# A nanobody against the molecular chaperone Tir

The binder covered a surface of the molecular chaperone Tir, from Verrucomicrobiota, made of strands, adjoining loops and a helix near the end of the chain. The binder was a nanobody, a single antibody domain whose framework carries the loops CDR1, CDR2 and CDR3.

Target sequence: METLKQYLATLKNTLGLDKLELNDDNQTYLLFDDIILVQITYKDDDSVELLAKLGVVDADNEALYQRIMEANLFWNGTEGAILSMDPVSQSIELVRRELMPDIPDYKFFEKRIESFVNVAEHWIKTIAEESGSEANAAVGMQI

Starting nanobody: EVQLVESGGGLVQAGGSLRLSCVASGIKKVMIAQAWYRQPPGNERDWVATILEGQIRYADSVKGRFTVSRDNAKNTLYLQMNSLEPEDTATYYCWDYESQIWGQGTLVTVSS

Modelled complex:
């Protein structure tokens, strides 16, 4: 936990933010380009979890779900994250979990955030274009 | 289930003011990030403003005229719109980043 707190303090300064601190649920949030909300969670096993919600995809959109499954194969479309679906909302989520020892310094942590955001941005645009949902299209147009 | 309900829209003369509300229900703990969007008649939905944990950003077209605030105890997001112009005529939507849900919208009409 203390290592993650130190990385977040450095990231806050690098990004010019007023605040970036873990709350009572061991979570904090970043918003990129006013669109990409990244949740950062510290877990009891000394891991950090990154989560972003990418848009809603109807359960019958077989082609888009196939592309999502293909992107997860060997992380070729996710750069070490995974694409999943929340069955309640049908929102596609990008998730990456990593043990803190596997992030040896701040520079690696910063690269993890950058990689995750870039992948999230790509998939927000892809979902906006291919889901057929006007709600997703409105959000994706802002990128 | 999360639900968002906008209210406070109506007809107002140019130069007037309105205050929109967005009440969230089904939120288990804390509203984190929310936005206001608007859709002018016959046009696409445009970003207006975003709030993340007390940090607020505005589209250039509304800066200085619109103010966002939030009451976490009431799970309510507000949009105070001042110095309204006919170009502000639109259906206004709130958006919750975590649930990925839109409200149904509230119509604002600004007459000259």
């Amino acid at each position: 936990m203390e290592t993650l707190k130190q990385y977040l303090a450095t990231l806050k300064n690098t990004l010019g933010l007023d605040k970036l601190e873990l709350n009572d649920d061991n979570q904090t949030y970043l918003l990129f380009d006013d669109i990409i909300l990244v949740q950062i969670t510290y877990k009891d096993d000394d891991s950090v979890e990154l989560l972003a919600k990418l848009g809603v995809v109807d359960a019958d959109n077989e082609a888009l779900y196939q592309r999502i499954m293909e992107a997860n194969l060997f992380w070729n479309g996710t750069e070490g994250a995974i694409l999943s679906m929340d069955p309640v909302s049908q929102s596609i989520e990008l998730v990456r979990r990593e043990l803190m020892p596997d992030i040896p310094d701040y520079k690696f942590f910063e690269k993890r955030i950058e990689s995750f955001v870039n992948v999230a941005e790509h998939w927000i645009k892809t979902i906006a274009e291919e889901s057929g949902s006007e709600a997703n299209a409105a959000v994706g147009m802002q990128i | 289930e999360v639900q968002l309900v906008e209210s406070g829209g109506g007809l107002v003369q140019a130069g007037g003011s309105l205050r929109l509300s967005c009440v969230a229900s089904g939120i288990k703990k804390v509203m984190i990030a929310q936005a206001w969007y608007r859709q002018p008649p016959g046009n696409e939905r445009d970003w207006v403003a975003t709030i993340l944990e007390g940090q607020i950003r505005y589209a250039d077209s509304v800066k200085g005229r619109f103010t966002v605030s939030r009451d976490n105890a009431k799970n309510t997001l507000y949009l105070q719109m001042n110095s309204l112009e006919p170009e502000d005529t639109a259906t206004y939507y709130c958006w919750d980043y975590e649930s990925q849900i839109w409200g149904q919208g509230t119509l604002v009409t600004v007459s000259s």

Residues are numbered sequentially along each chain, without an antibody numbering scheme. All structures and binding effects here were computed, and only experiments could confirm them.

At the start, the binder's loops met the target's strand residues Tyr29, Leu31, Ile35, Leu37 and Lys53, along with Asp34 in a loop. The framework lay mostly against the target's helix, from Ala135 to Gln142. Each round changed the best design so far and was compared with it.

## Round 1: Glu98Gln and Gln100Leu

In complex with the target, the Glu98Gln, Gln100Leu variant had higher predicted affinity. In CDR3, Gln98 kept the backbone hydrogen bond to target Lys53. Gln100 had rested on that lysine and hydrogen-bonded to the backbone of target Gly55; Leu100 gave up the bond but lay across target Lys53, Gly55 and Val56. Framework Trp102 also gained a hydrogen bond to the backbone of target Ala135. Leucine plausibly suited this largely nonpolar patch, although neither change was tested alone. Both were carried forward.

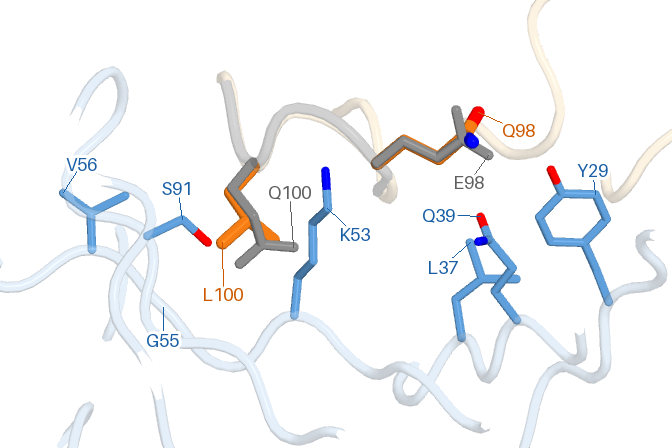
Gln100Leu and Glu98Gln near target Lys53, Gly55 and Val56, with old side chains gray, new ones orange and target residues blue. Each close-up shows one of several predicted models, with close polar atoms joined by dashes; the description keeps to bonds found in a majority of the models.

## Round 2: Ile32Gly and Tyr97Phe

With Ile32Gly and Tyr97Phe, predicted binding was far looser than for the best design so far. Ile32 in CDR1 had leaned on target Tyr29, which glycine only grazed. In CDR3, Phe97 still met target Leu31, Ile35 and Leu37 but, lacking tyrosine's hydroxyl, lost the hydrogen bond to the backbone of target Asp34. Either loss could have mattered, and the pair was dropped.

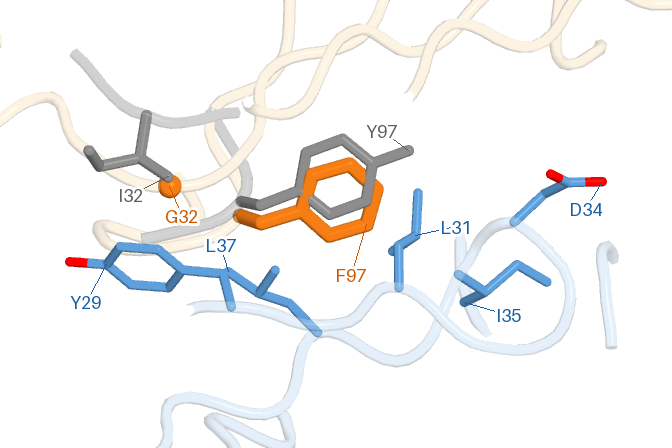
Tyr97Phe and Ile32Gly beside target Tyr29, Leu31, Asp34, Ile35 and Leu37.

## Round 3: Ala33Gly, Leu52Met, Tyr97Gln and Leu100Met

The computed verdict on Ala33Gly, Leu52Met, Tyr97Gln and Leu100Met was a severely impaired binder. The variant could not be placed reliably, so its contacts were unknown. Previously, Ala33 in CDR1 had touched target Leu37, Leu52 in CDR2 had skimmed the same strands, and Leu100 had reached target Val56. Replacing the Tyr97 ring with polar glutamine may have left hydrophobic surface poorly covered. Nothing was kept.

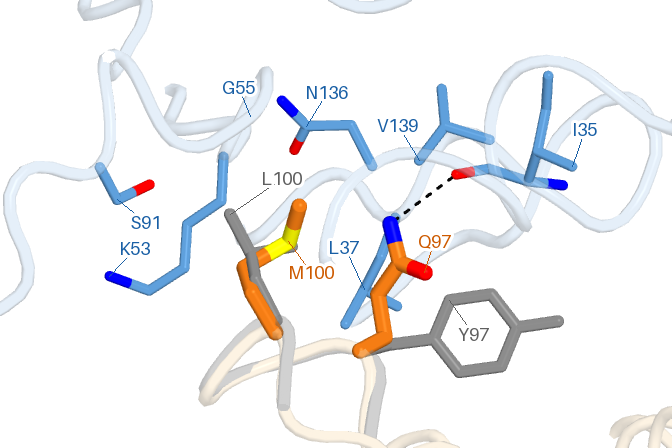
Leu100Met and Tyr97Gln with target Ile35, Leu37, Lys53 and Gly55.

## Round 4: Ile32Tyr, Gln55His, Arg57His and Tyr97Ile

The form with Ile32Tyr, Gln55His, Arg57His and Tyr97Ile was predicted to grip the target far less tightly. No dependable binding geometry emerged. In CDR2, Gln55 had only brushed the target, but Arg57 had formed a salt bridge with target Asp34. Isoleucine at 97 could supply neither ring nor hydroxyl, and tyrosine added bulk at 32. The cause remained unresolved, and the set was discarded.

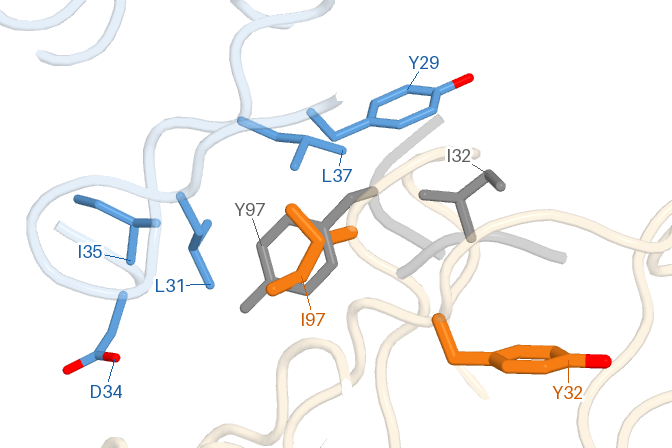
Tyr97Ile and Ile32Tyr near target Tyr29, Leu31, Asp34, Ile35 and Leu37.

## Round 5: Lys29Asp and Val30Glu

Lys29Asp with Val30Glu was, by computation, probably a neutral change. In CDR1, the binder's Lys29 lost its salt bridge to target Asp25, while position 30 made no lasting contact before or after. The bridge apparently contributed little, as is common when water competes for the charges. The best design so far stayed in place.

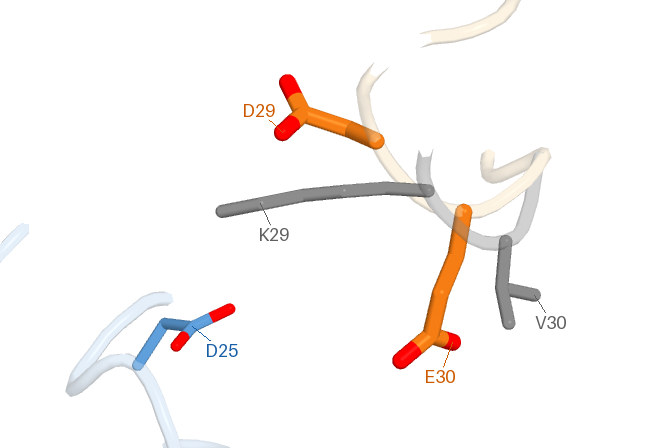
Lys29Asp and Val30Glu with target Asp25.

## Round 6: Gln55Thr and Ser99Arg

Predicted binding strength with Gln55Thr and Ser99Arg seemed level with the best design so far. The shorter Thr55 lost glutamine's glancing contact with target Asp18 and Lys19. Position 99 in CDR3 stayed clear of the target as either serine or arginine, so little was apparently at stake. Neither change was adopted here.

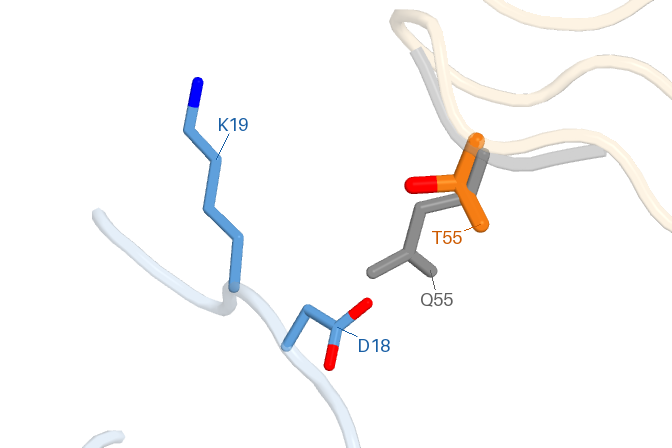
Gln55Thr near target Asp18 and Lys19.

## Round 7: Lys29Asp, Glu53Phe, Gln55Thr and Gln98Gly

Together, Lys29Asp, Glu53Phe, Gln55Thr and Gln98Gly sharply reduced predicted affinity. Asp29 and Thr55, both previously tolerated, made little or no contact. Phe53 in CDR2 settled against target Tyr29, which glutamate had only skimmed, and Gly98 kept the backbone bond to target Lys53. Elsewhere, some contacts formed while others broke, including that of Leu100 with target Val56. The contacts did not clearly explain the drop, though glycine may have made CDR3 too flexible. The variant was set aside.

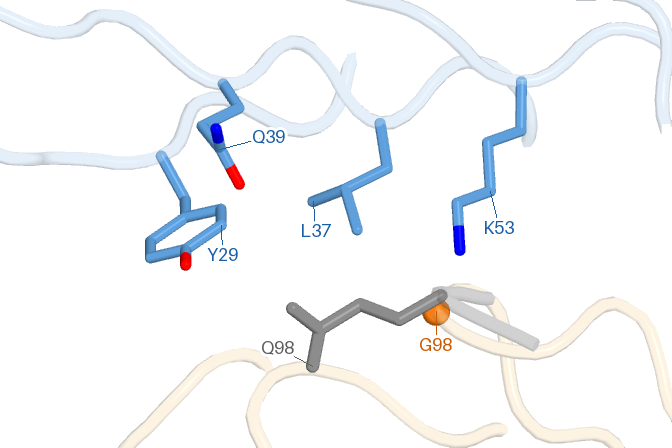
Gln98Gly with target Tyr29, Leu37, Gln39 and Lys53.

## Round 8: Arg57Trp and Trp95Leu

The Arg57Trp, Trp95Leu variant was expected to bind much more loosely. Its position on the target was uncertain. Tryptophan at 57 could not reproduce the salt bridge to target Asp34, and leucine shrank the CDR3 side chain that had rested on Val139 of the target's helix. Either could have contributed, and neither was retained.

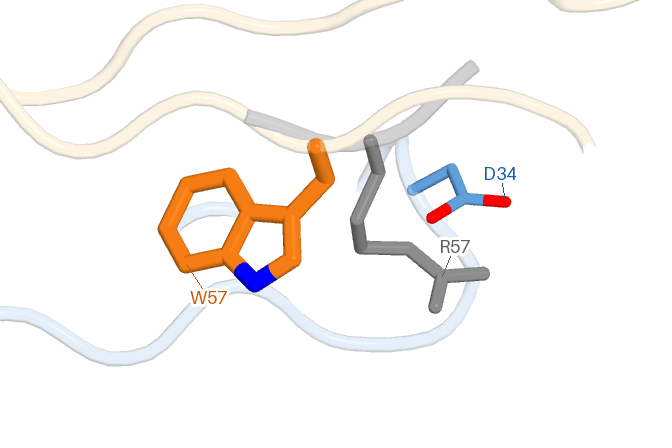
Arg57Trp beside target Asp34.

## Round 9: Leu52Val and Tyr97Ser

For Leu52Val with Tyr97Ser, the prediction was a badly impaired binder. No trustworthy complex was obtained. Both changes shortened side chains facing target Leu31 and Leu37. Serine offered a hydroxyl, but probably lacked tyrosine's reach to the backbone of target Asp34. The pair was rejected.

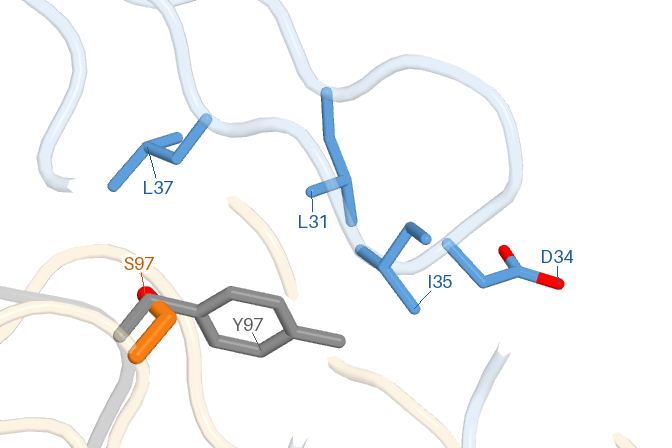
Tyr97Ser with target Leu31, Asp34, Ile35 and Leu37.

## Round 10: Ile32Ala and Trp95Phe

The Ile32Ala, Trp95Phe form had a much weaker modelled grip. Ala32 still touched target Tyr29, and Phe95 still touched target Val139. The binder's Glu53 gained contact with target Tyr29, while Leu100 lost target Val56. These shifts explained little, but smaller side chains can keep the same neighbors while burying less surface. Both changes were dropped.

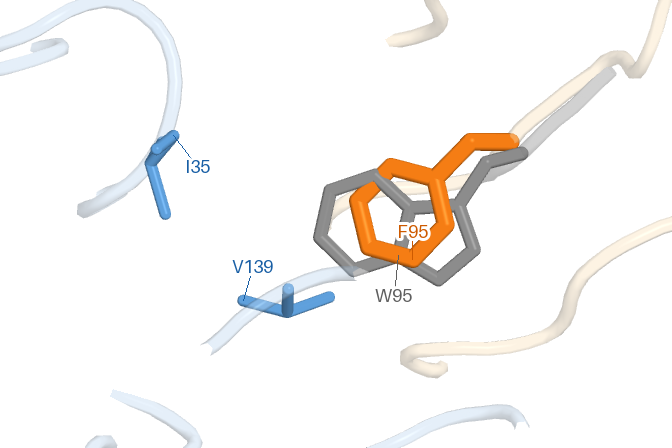
Trp95Phe near target Ile35 and Val139.

## Round 11: Tyr97Lys and Leu100Gly

Tyr97Lys with Leu100Gly probably made a far worse binder, according to the prediction. The variant found no convincing placement. Lysine put a charge where a ring had met target Leu31, Ile35 and Leu37, and glycine removed the side chain that had reached target Val56. Both plausibly cost hydrophobic contact, and neither was kept.

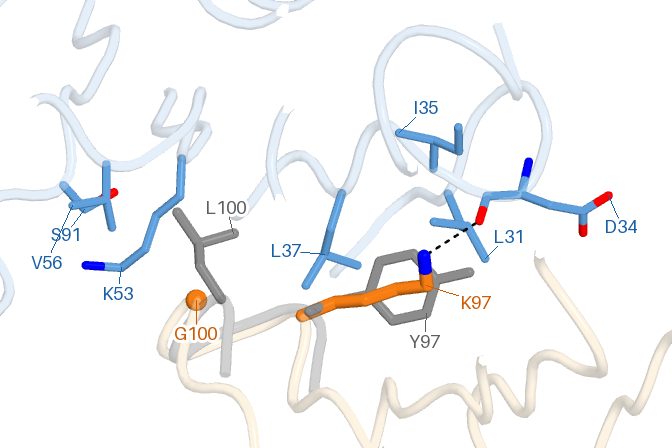
Tyr97Lys and Leu100Gly with target Leu31, Ile35, Leu37, Lys53 and Val56.

## Round 12: Gln55Leu and Trp95Glu

Computed binding strength with Gln55Leu and Trp95Glu seemed far below the best design so far. The new contacts could not be determined. The binder's Gln55 had been peripheral, so suspicion fell on Glu95, a charged group poorly suited to replace a large ring against target Val139. The variant was discarded.

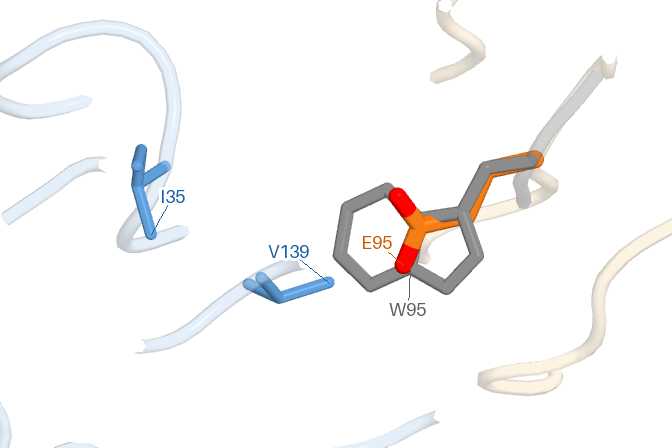
Trp95Glu, overlaid on the earlier design's pose, near target Ile35 and Val139.

## Round 13: Lys29Asp, Leu52Phe, Arg57Asn and Ser99Arg

The combination of Lys29Asp, Leu52Phe, Arg57Asn and Ser99Arg enhanced predicted affinity. Where Leu52 had made only light contact, Phe52 spread across target Tyr29, Leu30, Leu31 and Leu37. Asn57 replaced the salt bridge to target Asp34 with a hydrogen bond. Nearby contacts shifted too: framework Tyr37 gained a hydrogen bond to target Gln142, while Ala33 lost target Leu37.

Asp29 and Arg99 made no persistent contact and had appeared in neutral rounds. The gain therefore probably arose in CDR2, where a broad ring suited the hydrophobic strands, though Phe52 and Asn57 could not be credited separately. All four changes were carried forward.

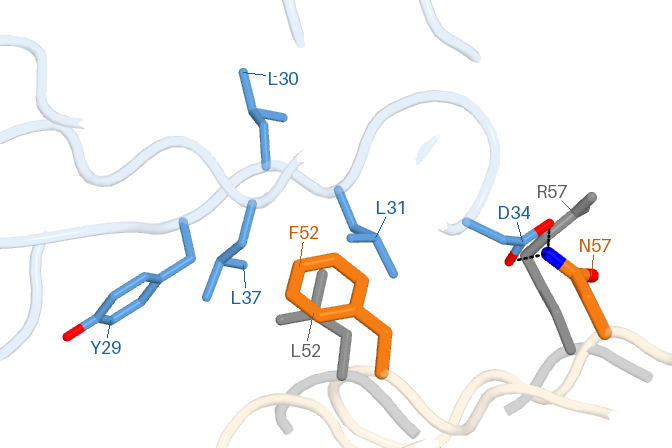
Leu52Phe and Arg57Asn against target Tyr29, Leu30, Leu31, Asp34 and Leu37.

## Round 14: Thr50Asn, Asn57Glu, Gln98Arg and Leu100Tyr

With Thr50Asn, Asn57Glu, Gln98Arg and Leu100Tyr, predicted binding was far looser. In CDR2, Asn50 hydrogen-bonded to target Asp34, which threonine had simply touched. Glu57, however, lost asparagine's bond and brought a like charge near that aspartate. Arg98 traded the backbone bond to target Lys53 for a bond to target Tyr29, and Tyr100 added contact with target Leu54. Repulsion and the lost bonds may have outweighed the new contacts. Nothing was retained.

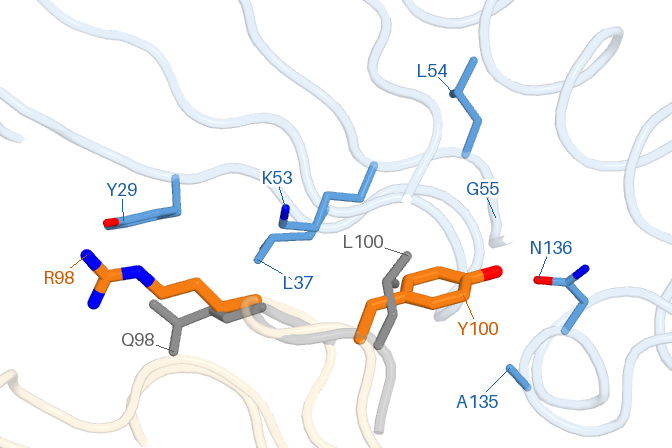
Leu100Tyr and Gln98Arg with target Tyr29, Leu37, Lys53, Leu54 and Gly55.

## Round 15: Val30Glu and Glu53Tyr

The computed verdict on Val30Glu with Glu53Tyr was a roughly equivalent binder. The binder's position 30 again stayed away from the target. Tyr53 rested on target Tyr29, whereas glutamate had only brushed that ring and target Lys19. The added aromatic contact brought no evident benefit, and the pair was not adopted.

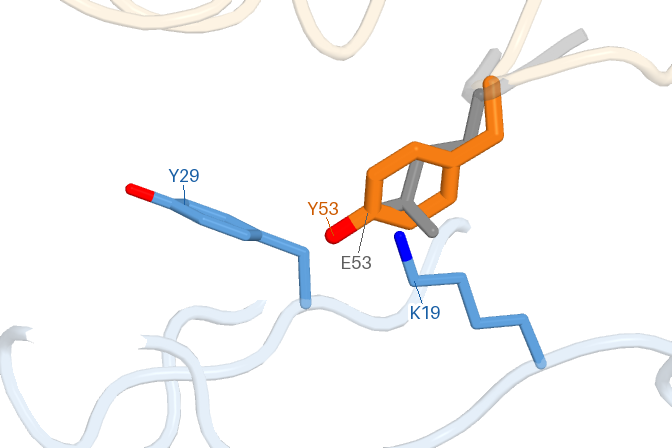
Glu53Tyr near target Lys19 and Tyr29.

## Round 16: Glu53Tyr and Gly54Glu

The Glu53Tyr, Gly54Glu form was predicted to grip about as tightly as the best design so far, which stayed unchanged. Tyr53 again met target Tyr29, and neighboring position 54 made no lasting contact as either residue. Since tyrosine was tolerated twice at 53, the similar phenylalanine looked a less likely cause of the drop in round 7 than Gly98.

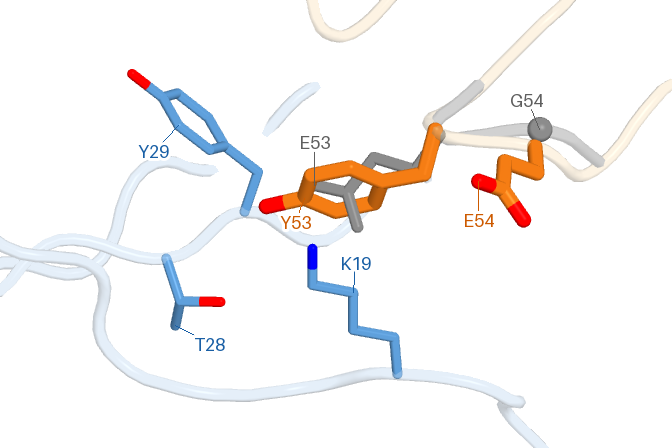
Glu53Tyr and Gly54Glu beside target Lys19, Thr28 and Tyr29.

## Round 17: Ile32Met, Phe52Leu, Glu53Asp and Asn57Val

Ile32Met, Phe52Leu, Glu53Asp and Asn57Val probably gave a much worse binder, by computation. Met32 still met target Tyr29, and Asp53 gained a salt bridge with target Lys19. However, Leu52 lost target Tyr29 and Leu30, Val57 could not hydrogen-bond to target Asp34, and framework Tyr37 lost its bond to target Gln142. These losses plausibly outweighed the new bridge, and the set was dropped.

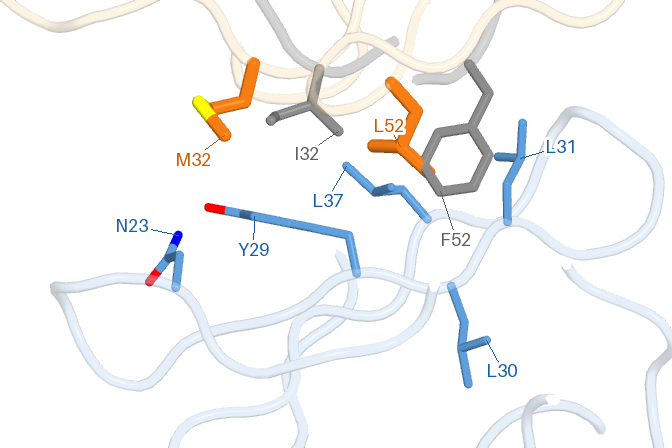
Phe52Leu and Ile32Met with target Tyr29, Leu30, Leu31 and Leu37.

## The final design

The best design overall came from round 13 and carried Lys29Asp, Leu52Phe, Arg57Asn, Glu98Gln, Ser99Arg and Gln100Leu. It was predicted to bind far better than the starting nanobody, with moderate confidence in the modelled interface.

Final sequence: EVQLVESGGGLVQAGGSLRLSCVASGIKDVMIAQAWYRQPPGNERDWVATIFEGQINYADSVKGRFTVSRDNAKNTLYLQMNSLEPEDTATYYCWDYQRLIWGQGTLVTVSS

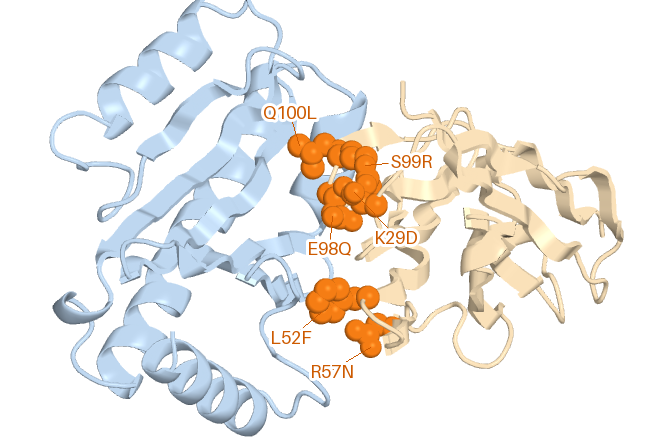
The whole final complex, with the target pale blue, the binder pale orange and side chains that differ from the start as orange spheres.

## What this target wants from a binder

The predictions favored aromatic cover for the target's hydrophobic strands: binder Phe52 across target Tyr29, Leu30, Leu31 and Leu37, and Tyr97 against target Leu31, Ile35 and Leu37, with a hydrogen bond to the Asp34 backbone. They also favored Ile32 against target Tyr29, Trp95 against target Val139, and Leu100 beside target Val56. Target Asp34 was best served by a hydrogen-bond donor such as Asn57, and Gln98 held a backbone bond to target Lys53. Framework Tyr37, Arg45, Trp47 and Trp102 lined the target's helix but were never varied.

Every variant that replaced the binder's Ile32, Trp95 or Tyr97 fared far worse in prediction, although each included other changes. The predictions thus argued against shrinking these side chains or making them charged, and more tentatively against acidic or nonpolar residues at 57 and glycine at 98. Binder positions 29, 30, 53, 54, 55 and 99 tolerated some changes, but added contacts at this rim brought no clear predicted gain.